User: The target is a type II toxin-antitoxin system HicA family toxin from Alphaproteobacteria.

Target sequence (residues unprefixed): MSRKEFDASRMRRMKRIAGRYGLTILTAEKLKVLGQPGGHALRHDETFKIVYGDVPKPFSASLDDIEAYLEKLEAGEA

Starting antibody Fv (heavy chain H:, light chain L:, each numbered sequentially): VH: QVQLVQSGGGVVQPGRSLKLSCLASGYTISDYQMNWVKQRPGRGLEWIGRISRYKGITHYNQDFKDRFTISRDKSKNTLYLQMNSLRPEDTAVYYCARFDEGILDDWGQGTLVTVSS VL: DIQMTQSPSTLSASVGDRVTITCKASENIQTFLSWYQQKPGKAPKLLIYGATSLQTGVPSRFSGSGSGTDFTLTISSLQPDDFATYYCGQTGNPLLTFGQGTKVEVK

Predicted starting complex, target first:
């Protein structure tokens, strides 16, 4: 499995988990939002409000941060 | 390789109902938020509503909320638009569209609905 | 509701012209703005997303700029394939809205 295939598989898994909790992973580079390079945020599917990754700056969560947040949701629904 | 193929349109009389279909290929439809968009000639694009992934929660433009219902069937990988109490102003092309990371990145080919006496 | 106002409604141009279309949002939508091209009988085709990002397969003569409320689509040198209607659409608010469209037609 190439690095590309591994990263794509990881992202698909994270998107599925996020969707289960009504969240969309947004990517600053794709959306051309000024902020942390390679940064991400989670947006609520119904309200379109950012629920994670906007402190201290918009789109400031790494992909690892997003993954950890989602894992906490799965583990305890905290 | 993703695709949305639409069906179910036609000519109907005012007051009747019609159900449009939108079949997804290349992905699982419930993994994405899915939208319906109306286009009358000369009036541009008008968002009807969407259905959320996983839980299937719907959200509508107020102009359509009372007469139109969005649903899906996961086993058929198909999105639906139920249109009731049709009026002449509902004559339009109806598009389904996939929402990916806040982007309407894949659109069906459109389905013509004509509401006429 | 976020109103999207496009200008102009119709634009006559010749092959080779630089074409500029503007879109104004009634509220700040950051970069949640897309541009679509539509030809008669066809579905809208995504050209630009995130205000400035070129969709895969779209020619580089198309570019987008702006953020907040004021956005621009530019075609640097109009080609025969570019005669079409163009729409902006916002996805920054749960109630999605589109501009009324700009028809680019042969001069």

Reply: All structures and outcomes here come from prediction, with no binding measured.

User: What does H:Phe99Leu/H:Gly102Thr/L:Pro94Ser do? In CDR-H3, H:Phe99 packs against target Phe48 and H:Gly102 grazes Arg43, while L:Pro94 rests on Thr47 and Phe48.

Reply: This mutant is computed to be favorable and becomes the baseline. H:Leu99 and L:Ser94 keep the old contacts, and H:Thr102 reaches Leu31. That added packing may offset two salt bridges lost elsewhere, though no replacement is isolated.

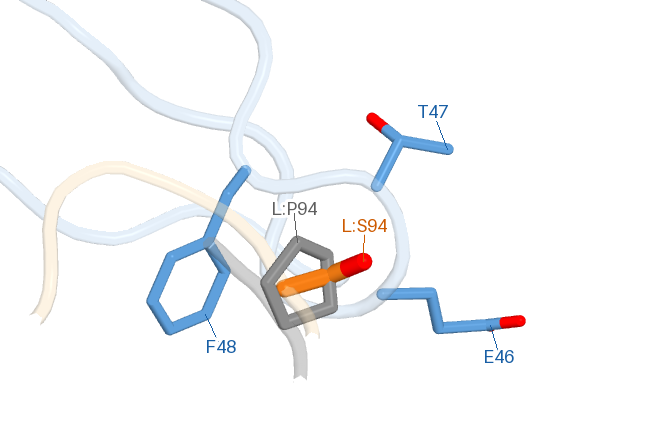
L:Pro94Ser beside Thr47 and Phe48, with the old side chain gray, the new one orange and target residues blue. Throughout, dashed lines are the polar contacts of just the one model drawn; the description keeps to bonds found in a majority of the models.

User: How about H:Lys55Arg/L:Thr31Ile? H:Lys55 lies against Arg20, and L:Thr31 skims Leu31, Lys32 and Val33.

Reply: The pair is computed to be favorable and is carried forward. H:Arg55 packs at Gly22, and L:Ile31 settles on Leu31, plausibly a better match for that nonpolar side chain.

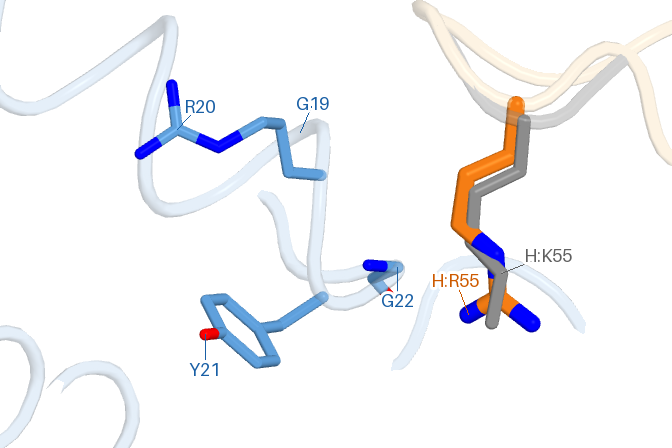
H:Lys55Arg with Gly19, Arg20, Tyr21 and Gly22.

User: And H:Gln33Lys/H:Arg50Tyr? H:Gln33 hydrogen-bonds to Asp45, while H:Arg50 bonds to the Glu46 backbone and packs on Phe48.

Reply: It is computed to be strongly unfavorable. No reliable binding geometry emerges, so any reason is tentative, but the hydrogen bonds to this acidic loop may depend on the original side chains' shapes.

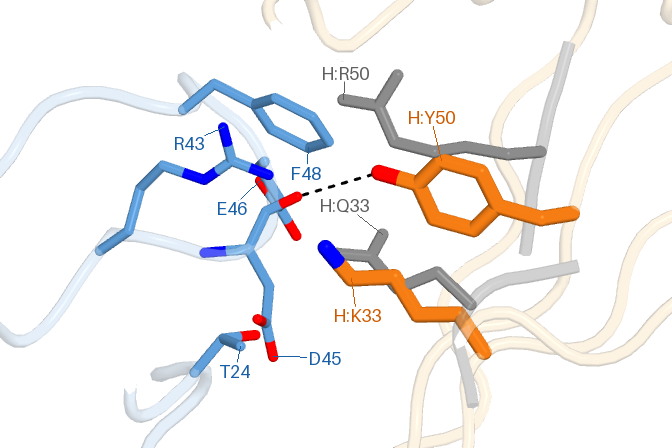
H:Gln33Lys/H:Arg50Tyr near Asp45, Glu46 and Phe48.

User: What of H:Gln33Arg/H:Tyr54Arg/H:Glu101Trp? H:Gln33 binds Asp45, and H:Tyr54 covers Arg16 and Gly19. H:Glu101 packs on Leu26, pairs with Lys30 and hydrogen-bonds to Thr27 and Arg43.

Reply: A strongly unfavorable result is computed, with the antibody's placement uncertain. Tryptophan cannot reproduce glutamate's polar network, and the added arginines may suit the basic helix poorly.

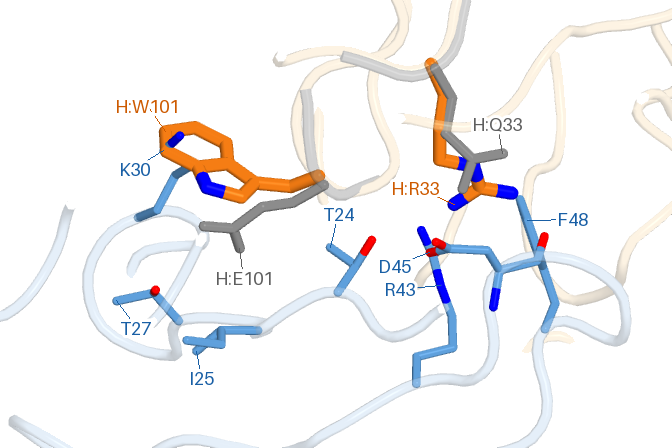
H:Glu101Trp/H:Gln33Arg laid onto the baseline pose, near Thr27, Lys30, Arg43 and Asp45.

User: What happens with H:Arg53Leu/L:Asn93Ser? H:Arg53 hydrogen-bonds to the backbones of Lys15 and Leu23, and L:Asn93 brushes Phe48.

Reply: The effect is computed to be roughly neutral, and the baseline stays. H:Leu53 only skims Gly19, Thr24 and Asp45, while L:Ser93 still brushes Phe48. The contacts do not explain why losing those bonds costs so little.

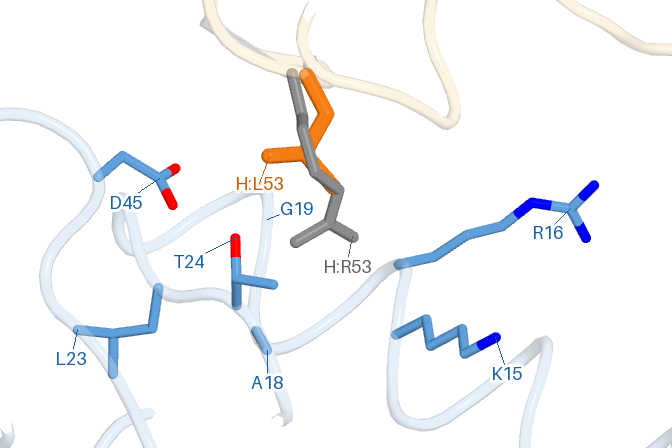
H:Arg53Leu among Lys15, Gly19, Leu23, Thr24 and Asp45.

User: How does H:Arg55Asn/L:Tyr49His/L:Ser94Asp fare? H:Arg55 touches Gly22, framework residue L:Tyr49 contacts Leu31 and the Lys30 backbone, and L:Ser94 meets Thr47 and Phe48.

Reply: It is computed to be unfavorable. H:Asn55 makes only glancing contact, and L:His49 keeps the backbone bond but loses Leu31. L:Asp94 retains its packing, though its charge may be unwelcome near Glu46.

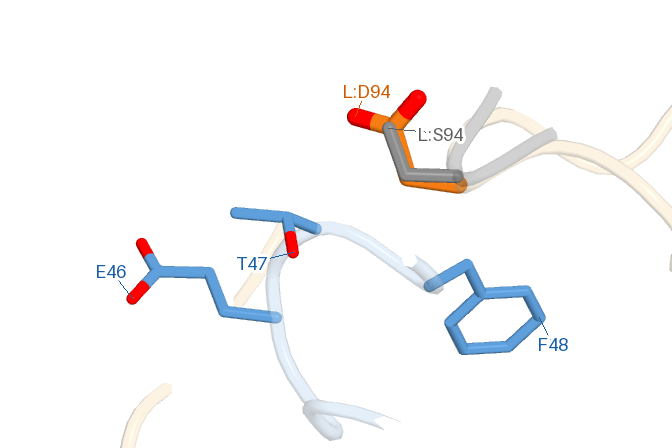
L:Ser94Asp with Glu46, Thr47 and Phe48.

User: What about L:Phe32Tyr/L:Asn93Ser? L:Phe32, in CDR-L1, packs against Phe59, and L:Asn93 lightly touches Phe48.

Reply: Computed to be favorable, this mutant becomes the baseline. L:Tyr32 spans both Leu31 and Phe59, and H:Gln33 shifts its packing from Asp45 to Phe48. Since L:Ser93 remains peripheral, the ring's broader contact is the likelier reason, though unproven.

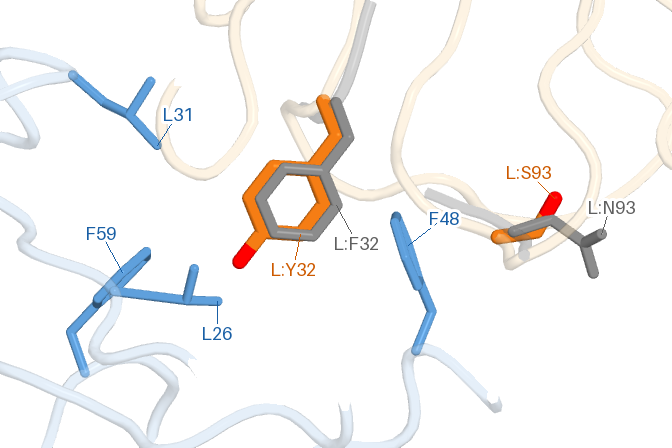
L:Phe32Tyr/L:Asn93Ser with Leu26, Leu31, Phe48 and Phe59.

User: And H:Asp100Phe/L:Ser93Gly? H:Asp100 forms a salt bridge with Lys30, and L:Ser93 grazes Phe48.

Reply: These replacements are computed to be strongly unfavorable, leaving no trustworthy pose. Phenylalanine cannot balance the lysine's charge, and glycine may loosen CDR-L3.

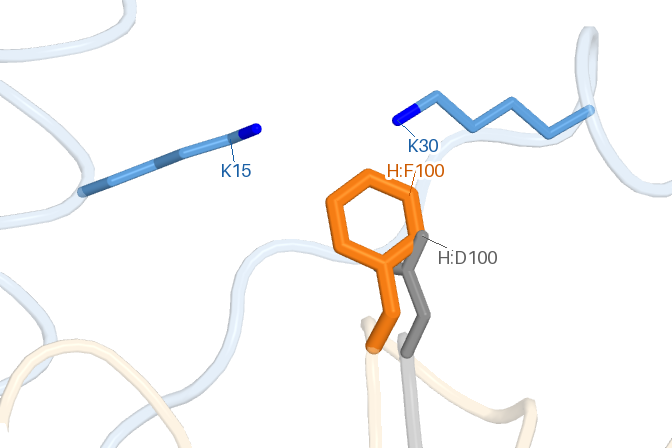
H:Asp100Phe near Lys15 and Lys30.

User: What does H:Arg50Asp/H:Ile103Asn do? H:Arg50 bonds to the Asp45 and Glu46 backbones and rests on Phe48, while H:Ile103 packs on Lys30 and Leu31.

Reply: The outcome is computed to be unfavorable. Neither new residue holds a steady contact. Aspartate probably suits the acidic loop poorly, and asparagine gives up nonpolar packing.

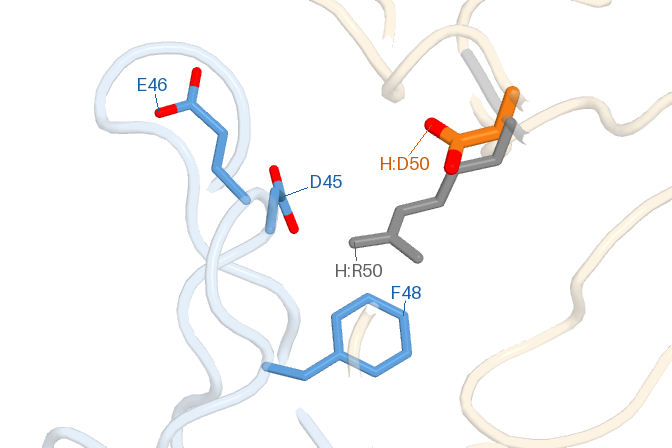
H:Arg50Asp beside Asp45, Glu46 and Phe48.

User: How about H:Asp100Ser/L:Gly50Asp? H:Asp100 pairs with Lys30, and L:Gly50, in CDR-L2, just reaches Leu31.

Reply: This mutant is computed to be strongly unfavorable. The pose shifts, H:Ser100 has no lasting contact, and L:Asp50 merely brushes Lys30. An acid on the light chain apparently cannot stand in for the lost salt bridge.

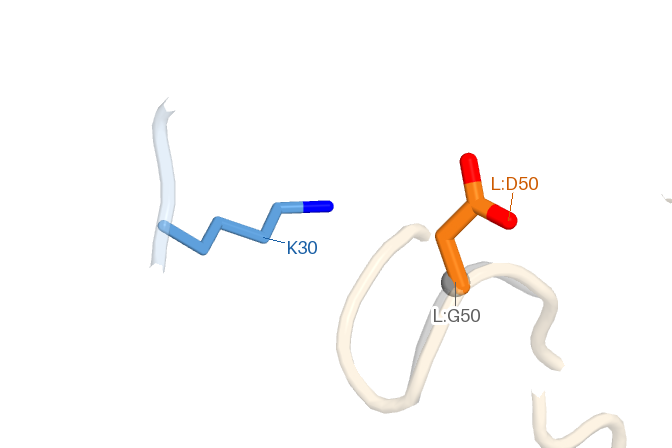
L:Gly50Asp near Lys30, with the baseline antibody laid onto the mutant's pose.

User: What of L:Gly50Arg/L:Leu54Met/L:Leu96Met? The original residues lightly touch Leu31, Lys32 and Phe48, respectively.

Reply: Together they are computed to be strongly unfavorable. L:Arg50 bonds to the Thr27 backbone and L:Met96 packs on Phe48, while L:Met54 has no stable contact. However, H:Asp100 loses Lys30 and H:Glu101 loses a bond to Thr27. With either charge faring badly at L:50, there may be little room for a side chain.

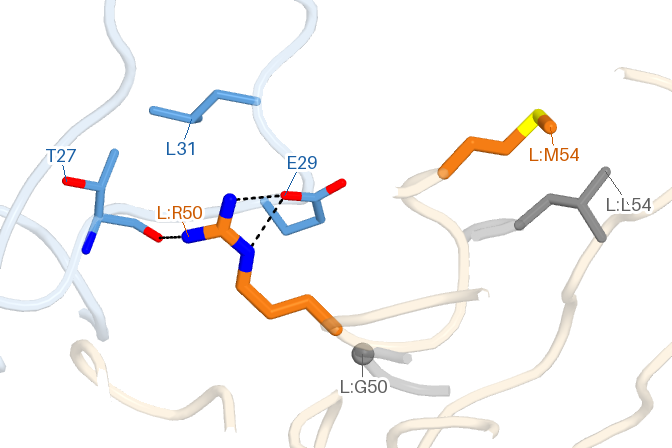
L:Gly50Arg/L:Leu54Met with Thr27, Glu29 and Leu31.

User: What happens with L:Tyr49Phe/L:Ser53Val/L:Ser94Thr? L:Tyr49 packs on Leu31, L:Ser53 bonds to its backbone, and L:Ser94 lies against Thr47 and Phe48.

Reply: An unfavorable effect is computed. L:Phe49 keeps Leu31, L:Val53 trades the hydrogen bond for packing on Leu31 and Lys32, and L:Thr94 trades packing for a bond to the Glu46 backbone. L:Tyr32 also loses Phe59, so these exchanges may disturb the wider fit.

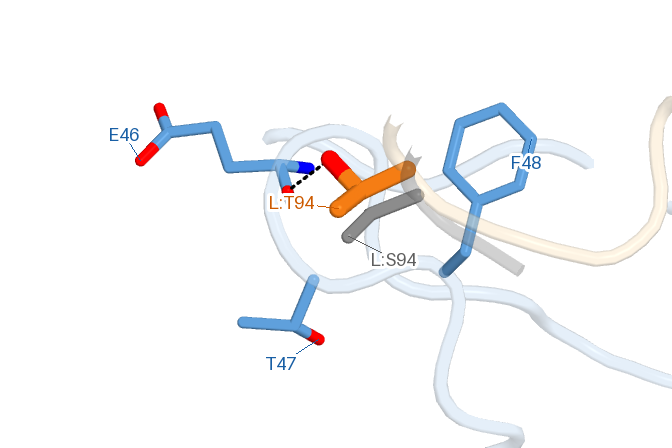
L:Ser94Thr beside Glu46, Thr47 and Phe48.

User: And L:Tyr32Asn/L:Thr91Asn? L:Tyr32 spans Leu31 and Phe59, while L:Thr91 skims Phe48.

Reply: The pair is computed to be strongly unfavorable. L:Asn91 still skims Phe48, but L:Asn32 holds no steady contact, and H:Gln33 and H:Leu99 come off Phe48. A small amide probably cannot cover the nonpolar patch as a ring does.

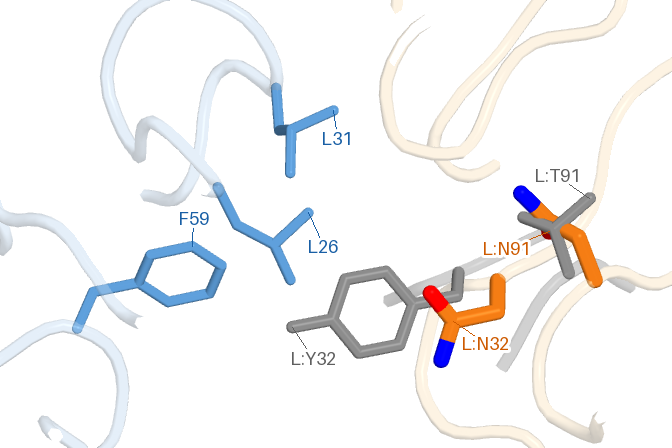
L:Tyr32Asn/L:Thr91Asn with Leu26, Leu31 and Phe59.

User: How does H:Tyr54Leu/H:Arg55His fare? In CDR-H2, H:Tyr54 lies on Gly19 and Arg20, and H:Arg55 loosely borders Gly19 through Gly22 and Glu46.

Reply: It is computed to be unfavorable. H:Leu54 packs on Arg16 and Gly19, and H:Tyr54's former partner Arg20 meets H:His55. A flat ring at H:54 may fit the helix better, but the contacts give no clear explanation.

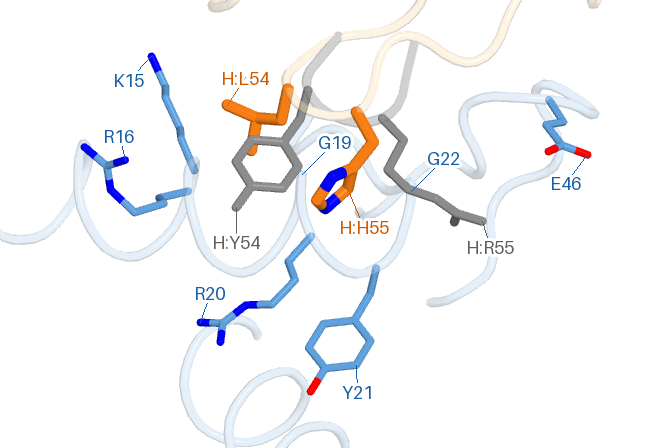
H:Tyr54Leu/H:Arg55His along Arg16, Gly19, Arg20 and Gly22.

User: What about H:Arg55Asp/H:Asp100Gly? H:Arg55 sits loosely by Gly22 and Glu46, and H:Asp100 pairs with Lys30.

Reply: This is computed to be strongly unfavorable. H:Asp55 brings a like charge close to Glu46, and H:Gly100 loses the salt bridge. Both changes plausibly weaken the charge match.

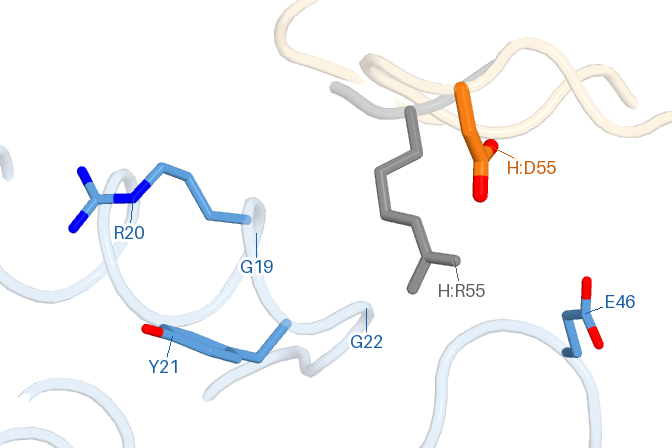
H:Arg55Asp near Arg20, Gly22 and Glu46.

User: Which design is best overall, and what does this target want?

Reply: The best combines H:Lys55Arg/H:Phe99Leu/H:Gly102Thr with L:Thr31Ile/L:Phe32Tyr/L:Asn93Ser/L:Pro94Ser. It is computed to be far more favorable than the start, with a confidently predicted interface.

Its sequence: VH: QVQLVQSGGGVVQPGRSLKLSCLASGYTISDYQMNWVKQRPGRGLEWIGRISRYRGITHYNQDFKDRFTISRDKSKNTLYLQMNSLRPEDTAVYYCARLDETILDDWGQGTLVTVSS VL: DIQMTQSPSTLSASVGDRVTITCKASENIQIYLSWYQQKPGKAPKLLIYGATSLQTGVPSRFSGSGSGTDFTLTISSLQPDDFATYYCGQTGSSLLTFGQGTKVEVK

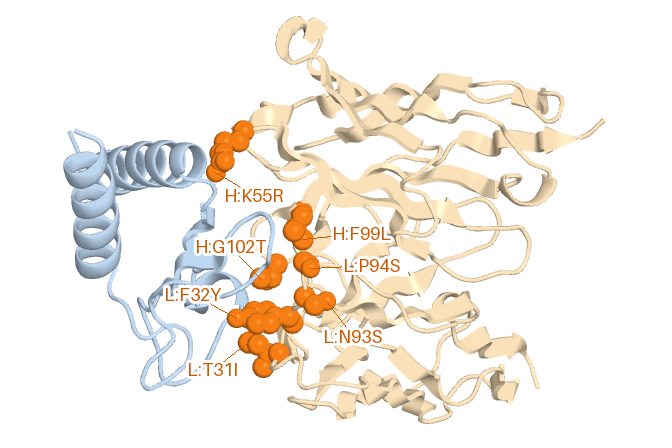
The whole final complex, with the target pale blue, the antibody pale orange and side chains that differ from the start as orange spheres.

Because replacements came in groups, preferences at single positions are inferences. The predictions favor nonpolar cover for target Leu31 from L:Ile31, L:Tyr49 and H:Ile103, with an aromatic ring at L:32 that also reaches Phe59. H:Thr102 adds packing on Leu26, while H:Gln33, H:Arg50, H:Leu99 and L:Ser94 surround Phe48.

They also favor acids at H:100 and H:101 facing Lys30 and Thr27, hydrogen-bond donors at H:50 and L:53 for the target backbone, and H:Tyr54 with H:Arg55 by the helix. H:53 appears more tolerant. The predictions argue against removing H:Asp100, placing a basic residue at H:33, adding a charged side chain at L:50, or bringing acids toward Asp45 and Glu46.